# Minibinder substitutions against a bacterial cyclodeaminase/cyclohydrolase domain

The target is a bacterial cyclodeaminase/cyclohydrolase domain-containing protein, possibly a single domain of it.

Target sequence: MKILNEIFAMIESYPQTGSSGVLAAAMASACNSHYAVSLLDVSAKLDDNGRRLVDRLARITQESDYSNKAQDQALQRLRVLGFIN

Starting 82-residue minibinder: MRRVVRFTRRRRTSSGTVTTTLEMNWEPGADVGFYGLSPERHERVERNAEEVAALKREFAIATYGTDDIDVEVDVVDEPASQ

Predicted complex (target, then binder):
């Protein structure tokens, strides 16, 4: 999924920042309801571009390339990178 | 002592090789409570270093549209006060 790839490119560029951690948490939450992200953290730590990506994540099932398989793969990659458990 | 995980990405282009280095480390007292800096995350990346390098290569292939990319990882011990 294009939206997930865009987010991975961003968090890989700055993997040790609070904004990348919040964006990763938002992506995980969009992929599985087990994961959560604070809307206050989103508004406080992300810039306009990051908030636009979170808006798209909130409507992830409306992406033209939506795939459950891509969401499962994204969660596994986030675990390997250490962003989630 | 602290551990530093260093990723070196080499992308071959017609004009030469583009090298990018990213270091991940954690120091006591630095940025406590920031996302992405937890000791657990650092330990997991260190433990999975080769798999993380493979993922970074996959991400770069998708970004640049070429498979002429290598990612190397080094785990280096550094003095904590340096």
């Amino acid at each position: 999924m294009k939206i997930l790839n865009e987010i991975f490119a961003m968090i890989e560029s700055y993997p040790q920042t609070g904004s990348s951690g919040v964006l990763a948490a938002a992506m995980a939450s969009a992929c599985n309801s087990h994961y959560a992200v604070s809307l206050l953290d989103v508004s406080a730590k992300l810039d306009d571009n990051g908030r636009r990506l979170v808006d798209r994540l909130a409507r992830i099932t409306q992406e033209s390339d939506y795939s459950n398989k891509a969401q499962d793969q994204a969660l596994q990659r986030l675990r390997v990178l250490g962003f989630i458990n | 002592m602290r551990r530093v995980v260093r990723f070196t990405r080499r992308r071959r282009t017609s004009s030469g090789t583009v090298t990018t280095t990213l270091e991940m480390n954690w120091e006591p007292g630095a940025d406590v409570g920031f996302y992405g800096l937890s000791p657990e995350r650092h330990e997991r990346v260190e433990r999975n270093a080769e798999e993380v390098a493979a993922l970074k290569r996959e991400f770069a292939i998708a970004t640049y549209g070429t498979d002429d990319i290598d990612v190397e990882v080094d785990v280096v011990d550094e003095p904590a006060s340096q």

The site on the target combines helical residues, including F8, E12, V22, D41, R77 and R79 to L81, with loops at P15 to T17 and G82 to N85. All structures and binding effects are computed, not measured. Each trial modifies the best binder so far, called the reference.

## Trial 1: R to W at position 44

Modeling R to W at position 44 suggests severely impaired binding. Binder R44 hydrogen-bonds to target N85 and the I84 backbone, whereas the variant cannot be placed reliably. Tryptophan probably cannot match arginine's reach and multiple donors.

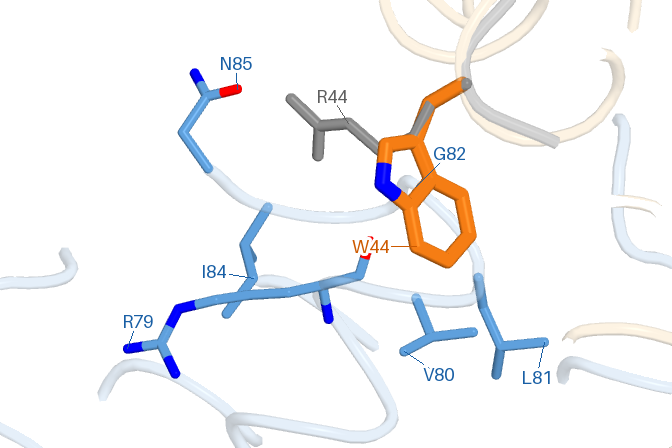
R to W at position 44, overlaid on the reference pose near target I84 and N85, with the old side chain gray, the new orange and target residues blue. Only one of the repeated predictions is pictured each time, with dashes for its possible hydrogen bonds; the text follows the consensus of the predictions, so the two can differ.

## Trial 2: L to Y at position 37

For L to Y at position 37, the prediction is a large gain of affinity. Both residues pack against target Q16 from a binder loop. The ring may cover the glutamine better, though the contacts alone do not explain the gain. This variant becomes the reference.

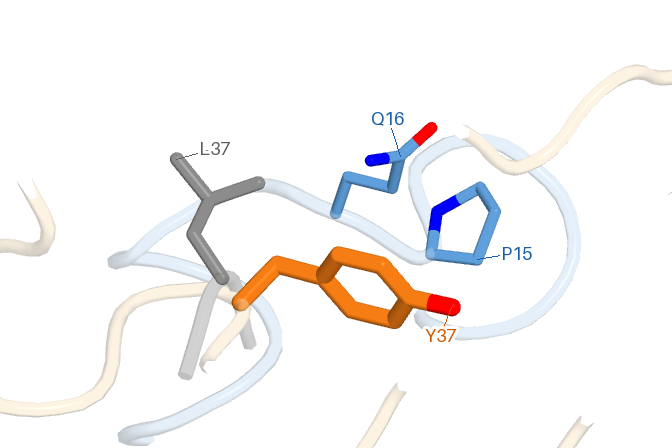
L to Y at position 37, beside target P15 and Q16.

## Trial 3: R to Y at position 44, E to F at position 51

Relative to the reference, R to Y at position 44 with E to F at position 51 makes the predicted interaction much weaker. In the binder helix, R44 hydrogen-bonds to target R79, I84 and N85, and E51 rests on target V80. The doubly aromatic variant has no dependable pose.

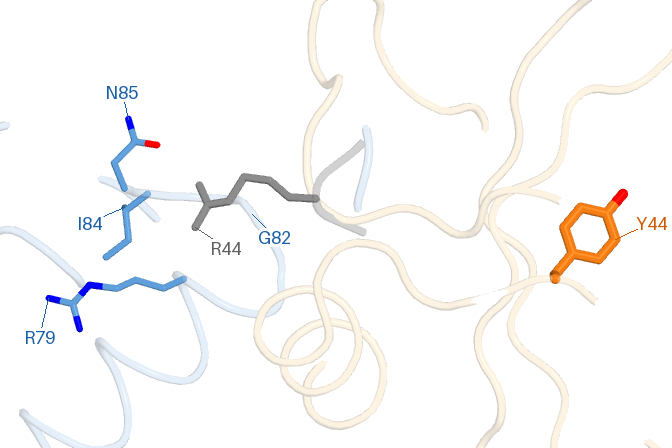
R to Y at position 44, overlaid on the reference pose near target R79, I84 and N85.

## Trial 4: Y to T at position 37, N to M at position 48

With Y to T at position 37 and N to M at position 48, the modeled grip loosens sharply and placement becomes uncertain. Threonine may be too short to cover target Q16, and methionine cannot donate asparagine's hydrogen bond to the target V80 backbone.

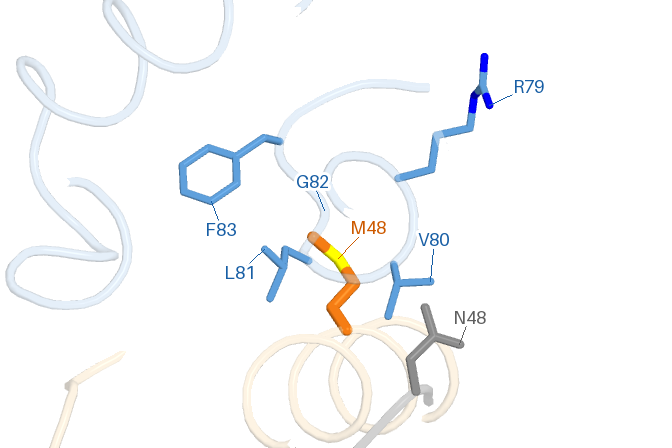
N to M at position 48, overlaid on the reference pose near target R79 to F83.

## Trial 5: V to F at position 52

When modeled, V to F at position 52 appears to impair binding greatly. Binder V52 sits against target V80 and L81, while the variant finds no convincing placement. The ring is probably too bulky for this contact between helices.

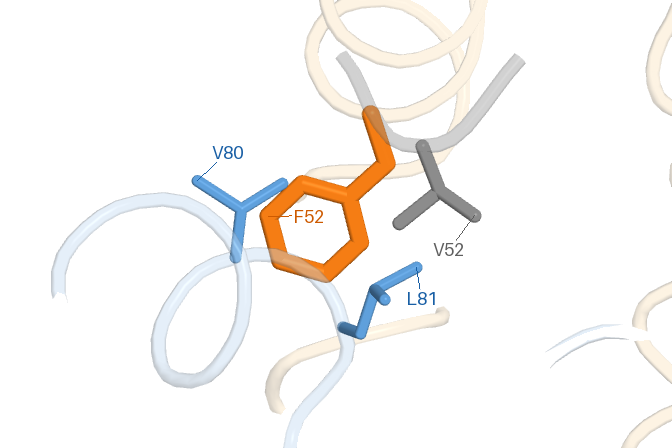
V to F at position 52, beside target V80 and L81.

## Trial 6: M to F at position 24, E to R at position 51

For M to F at position 24 with E to R at position 51, a large affinity loss is predicted. On the binder strand, F24 keeps target Q16 but loses P15. Binder R51 still meets target V80, but binder N48 loses its hydrogen bond there, suggesting a shifted helix.

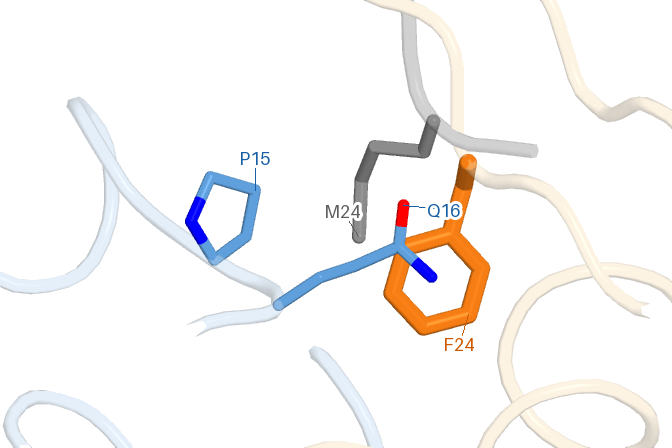
M to F at position 24, beside target P15 and Q16.

## Trial 7: V to F at position 32, F to D at position 34

Compared with the reference, V to F at position 32 with F to D at position 34 strengthens the computed interaction. Binder V32 has no stable contact, whereas F32 packs against target Q16, and binder Y37 gains a backbone hydrogen bond to that glutamine. Position 34 stays peripheral, grazing target D41 before and G18 and K45 after. Their contributions cannot be separated, and both substitutions carry forward.

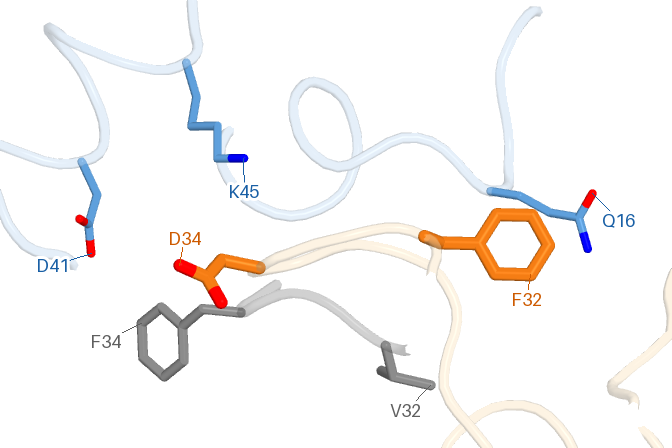
V to F at position 32 and F to D at position 34, with target Q16, D41 and K45.

## Trial 8: D to E at position 34, F to Q at position 59

With D to E at position 34 and F to Q at position 59, the predicted grip loosens. The longer E34 brings negative charge near target D41. Binder F59 packs against target F8, E12 and L81, while Q59 only skims the surface. Repulsion and lost packing may both contribute.

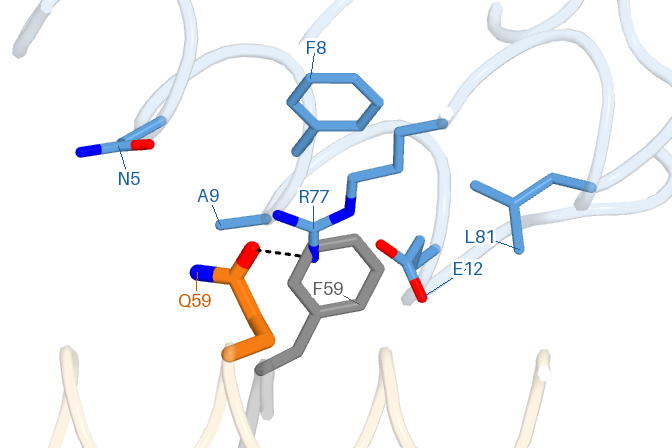
F to Q at position 59, near target F8, E12, R77 and L81.

## Trial 9: V to F at position 52

Modeled on the current reference, V to F at position 52 appears to impair binding severely. The ring trades target L81 for R79, binder L55 also loses L81, and binder N48 and E58 lose polar contacts. The added bulk plausibly displaces the helix.

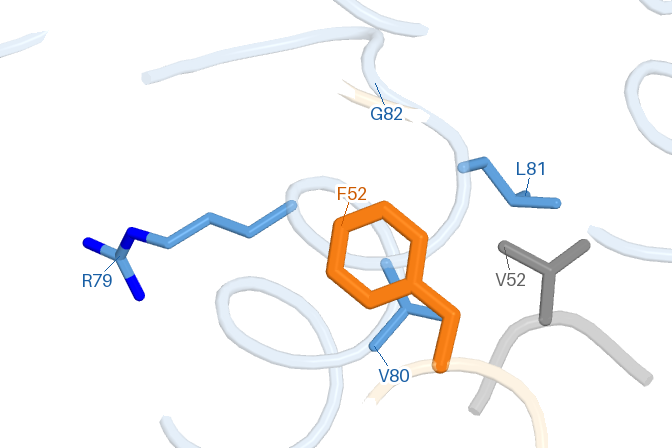
V to F at position 52, beside target R79 to G82.

## Trial 10: R to E at position 44, L to V at position 55

For R to E at position 44 with L to V at position 55, predicted affinity falls steeply, and no reliable pose emerges. Glutamate cannot donate arginine's hydrogen bond to the target G82 backbone, and valine may fall short of target R77, V80 and L81, which leucine reaches.

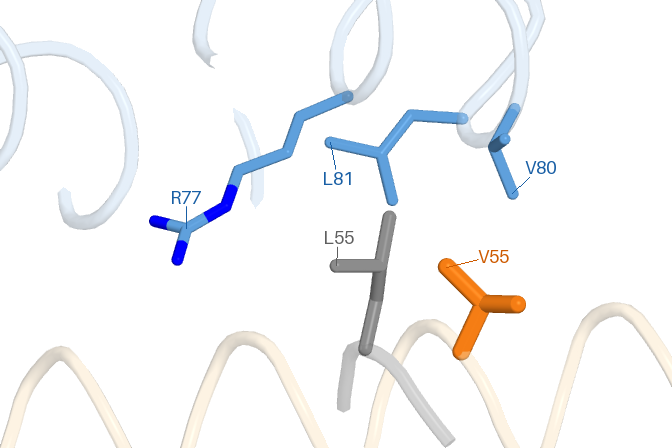
L to V at position 55, near target R77, V80 and L81.

## Trial 11: R to Q at position 41, L to W at position 55

Against the reference, R to Q at position 41 with L to W at position 55 makes the modeled interaction far weaker, leaving the pose unresolved. Binder R41 bridges the target P15 and L81 backbones, which glutamine probably cannot span. Tryptophan may crowd leucine's place beside target V80.

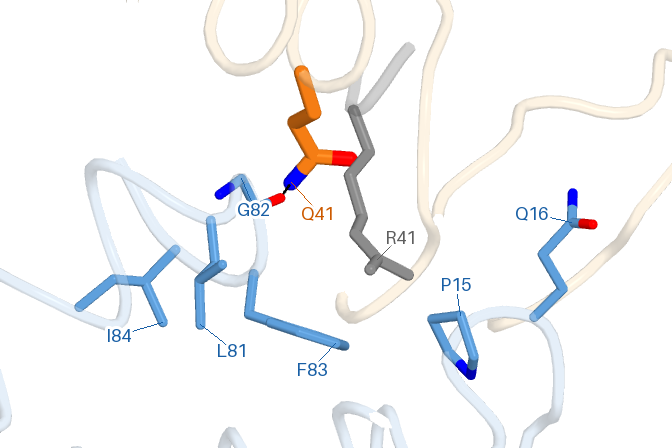
R to Q at position 41, near target P15, L81, G82 and F83.

## Trial 12: F to Y at position 32

With F to Y at position 32, the predicted grip tightens. Binder Y32 keeps the packing against target Q16 and adds a hydrogen bond to it, plausibly through the new hydroxyl. This variant becomes the reference.

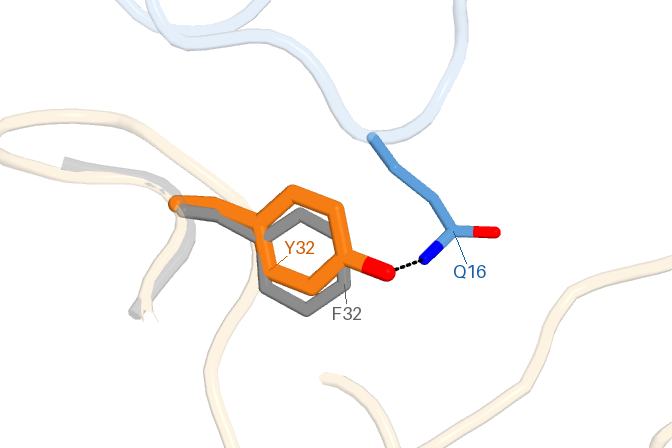
F to Y at position 32, beside target Q16.

## Trial 13: Y to M at position 35, R to L at position 44

Modeling Y to M at position 35 with R to L at position 44 indicates impaired binding. Binder Y35 covers target G18, G21 and V22 and hydrogen-bonds to D41, while M35 meets only V22 and K45. Nonpolar L44 loses arginine's hydrogen bonds and merely brushes target G82.

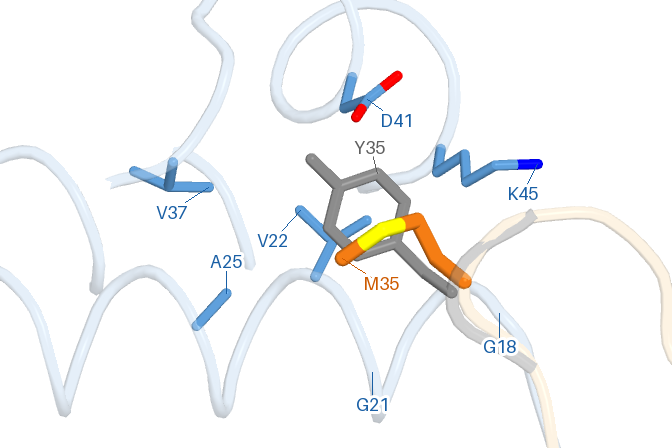
Y to M at position 35, near target G21, V22, D41 and K45.

## Trial 14: L to R at position 55, F to N at position 59

For L to R at position 55 with F to N at position 59, the expected outcome is a large affinity loss. Binder R55 gives up target V80 and L81 and puts positive charge beside R77. Binder N59 loses target F8, and binder E58 loses its salt bridge to R77. This patch seems to prefer hydrophobic partners.

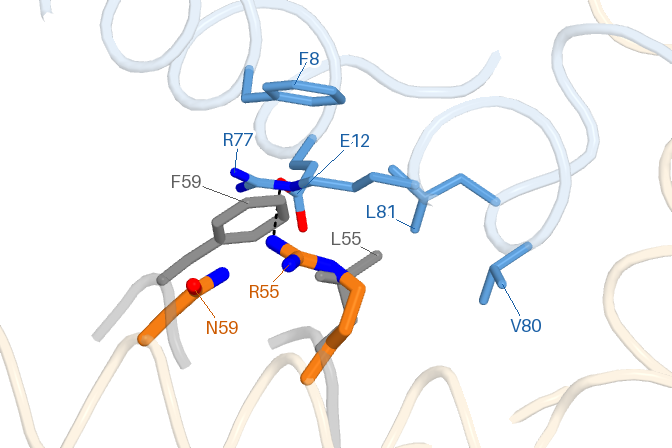
L to R at position 55 and F to N at position 59, with target F8, E12, R77, V80 and L81.

## Trial 15: N to W at position 25, Y to M at position 35

Relative to the reference, N to W at position 25 with Y to M at position 35 weakens the predicted interaction. Binder W25 retains the backbone hydrogen bond to target Q16, which needs no particular side chain. However, M35 loses target G21 and D41, and binder Y32 loses its hydrogen bond to Q16.

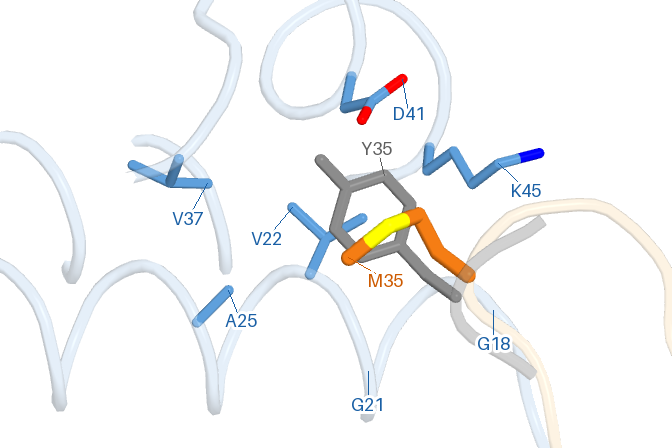
Y to M at position 35, near target G18, G21, V22 and D41.

## Trial 16: Y to E at position 35, Y to L at position 37

With Y to E at position 35 and Y to L at position 37, the computed grip loosens greatly. Binder E35 leaves the tyrosine's patch, perhaps repelled by target D41. Binder L37 touches target Q16 without the backbone hydrogen bond, and binder Y32 disengages.

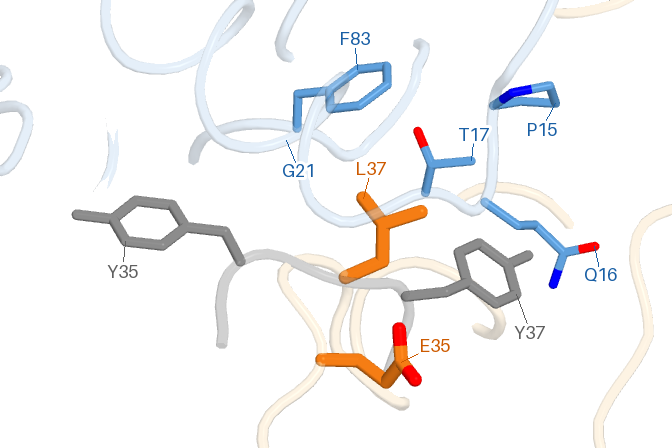
Y to E at position 35 and Y to L at position 37, with the reference binder overlaid on the new pose near target P15, Q16 and G21.

## Trial 17: E to N at position 23, Y to R at position 35

When modeled, E to N at position 23 with Y to R at position 35 appears to impair binding severely. Binder position 23 only grazes target Q16 either way. Binder R35 keeps target G21 and V22 but loses G18 and D41, so opposite charge apparently does not replace tyrosine's fit.

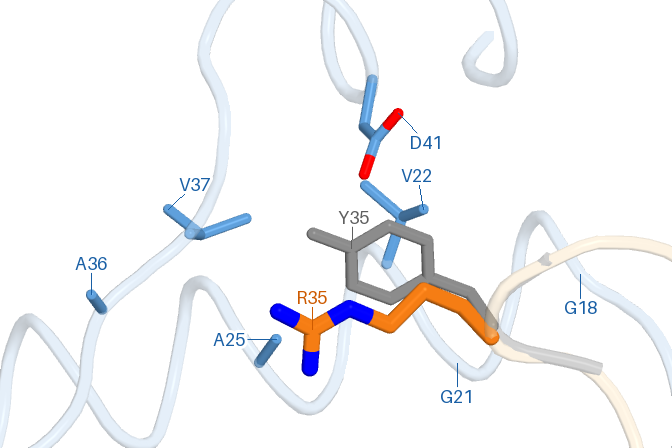
Y to R at position 35, near target G18, G21, V22 and D41.

## What the target wants from a binder

The best design comes from trial 12 and is predicted to bind far better than the start. It carries V to Y at position 32, F to D at position 34 and L to Y at position 37.

Final sequence: MRRVVRFTRRRRTSSGTVTTTLEMNWEPGADYGDYGYSPERHERVERNAEEVAALKREFAIATYGTDDIDVEVDVVDEPASQ

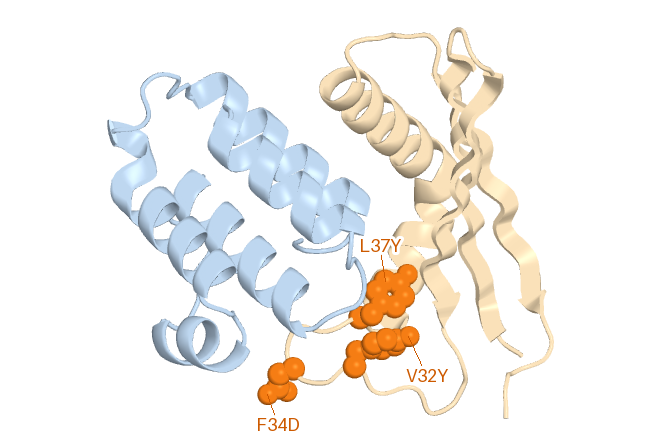
The final complex, with the target pale blue, the binder pale orange and side chains that differ from the start as orange spheres.

The predictions favor a tyrosine-rich binder loop, with Y32 and Y37 engaging target Q16, and Y35 lying across target G18, G21 and V22 while hydrogen-bonding to D41. In the binder helix, they favor donors to the target backbone at R41, R44 and N48, a compact V52, and hydrophobic L55 and F59. Alongside these, binder K56 and E58 form salt bridges with target E12 and R77.

They disfavor tryptophan at binder position 44 and phenylalanine at 52. Paired substitutions, whose effects cannot be separated, also argue against replacing binder Y35, making positions 55 and 59 polar, or placing like charges near target D41 and R77.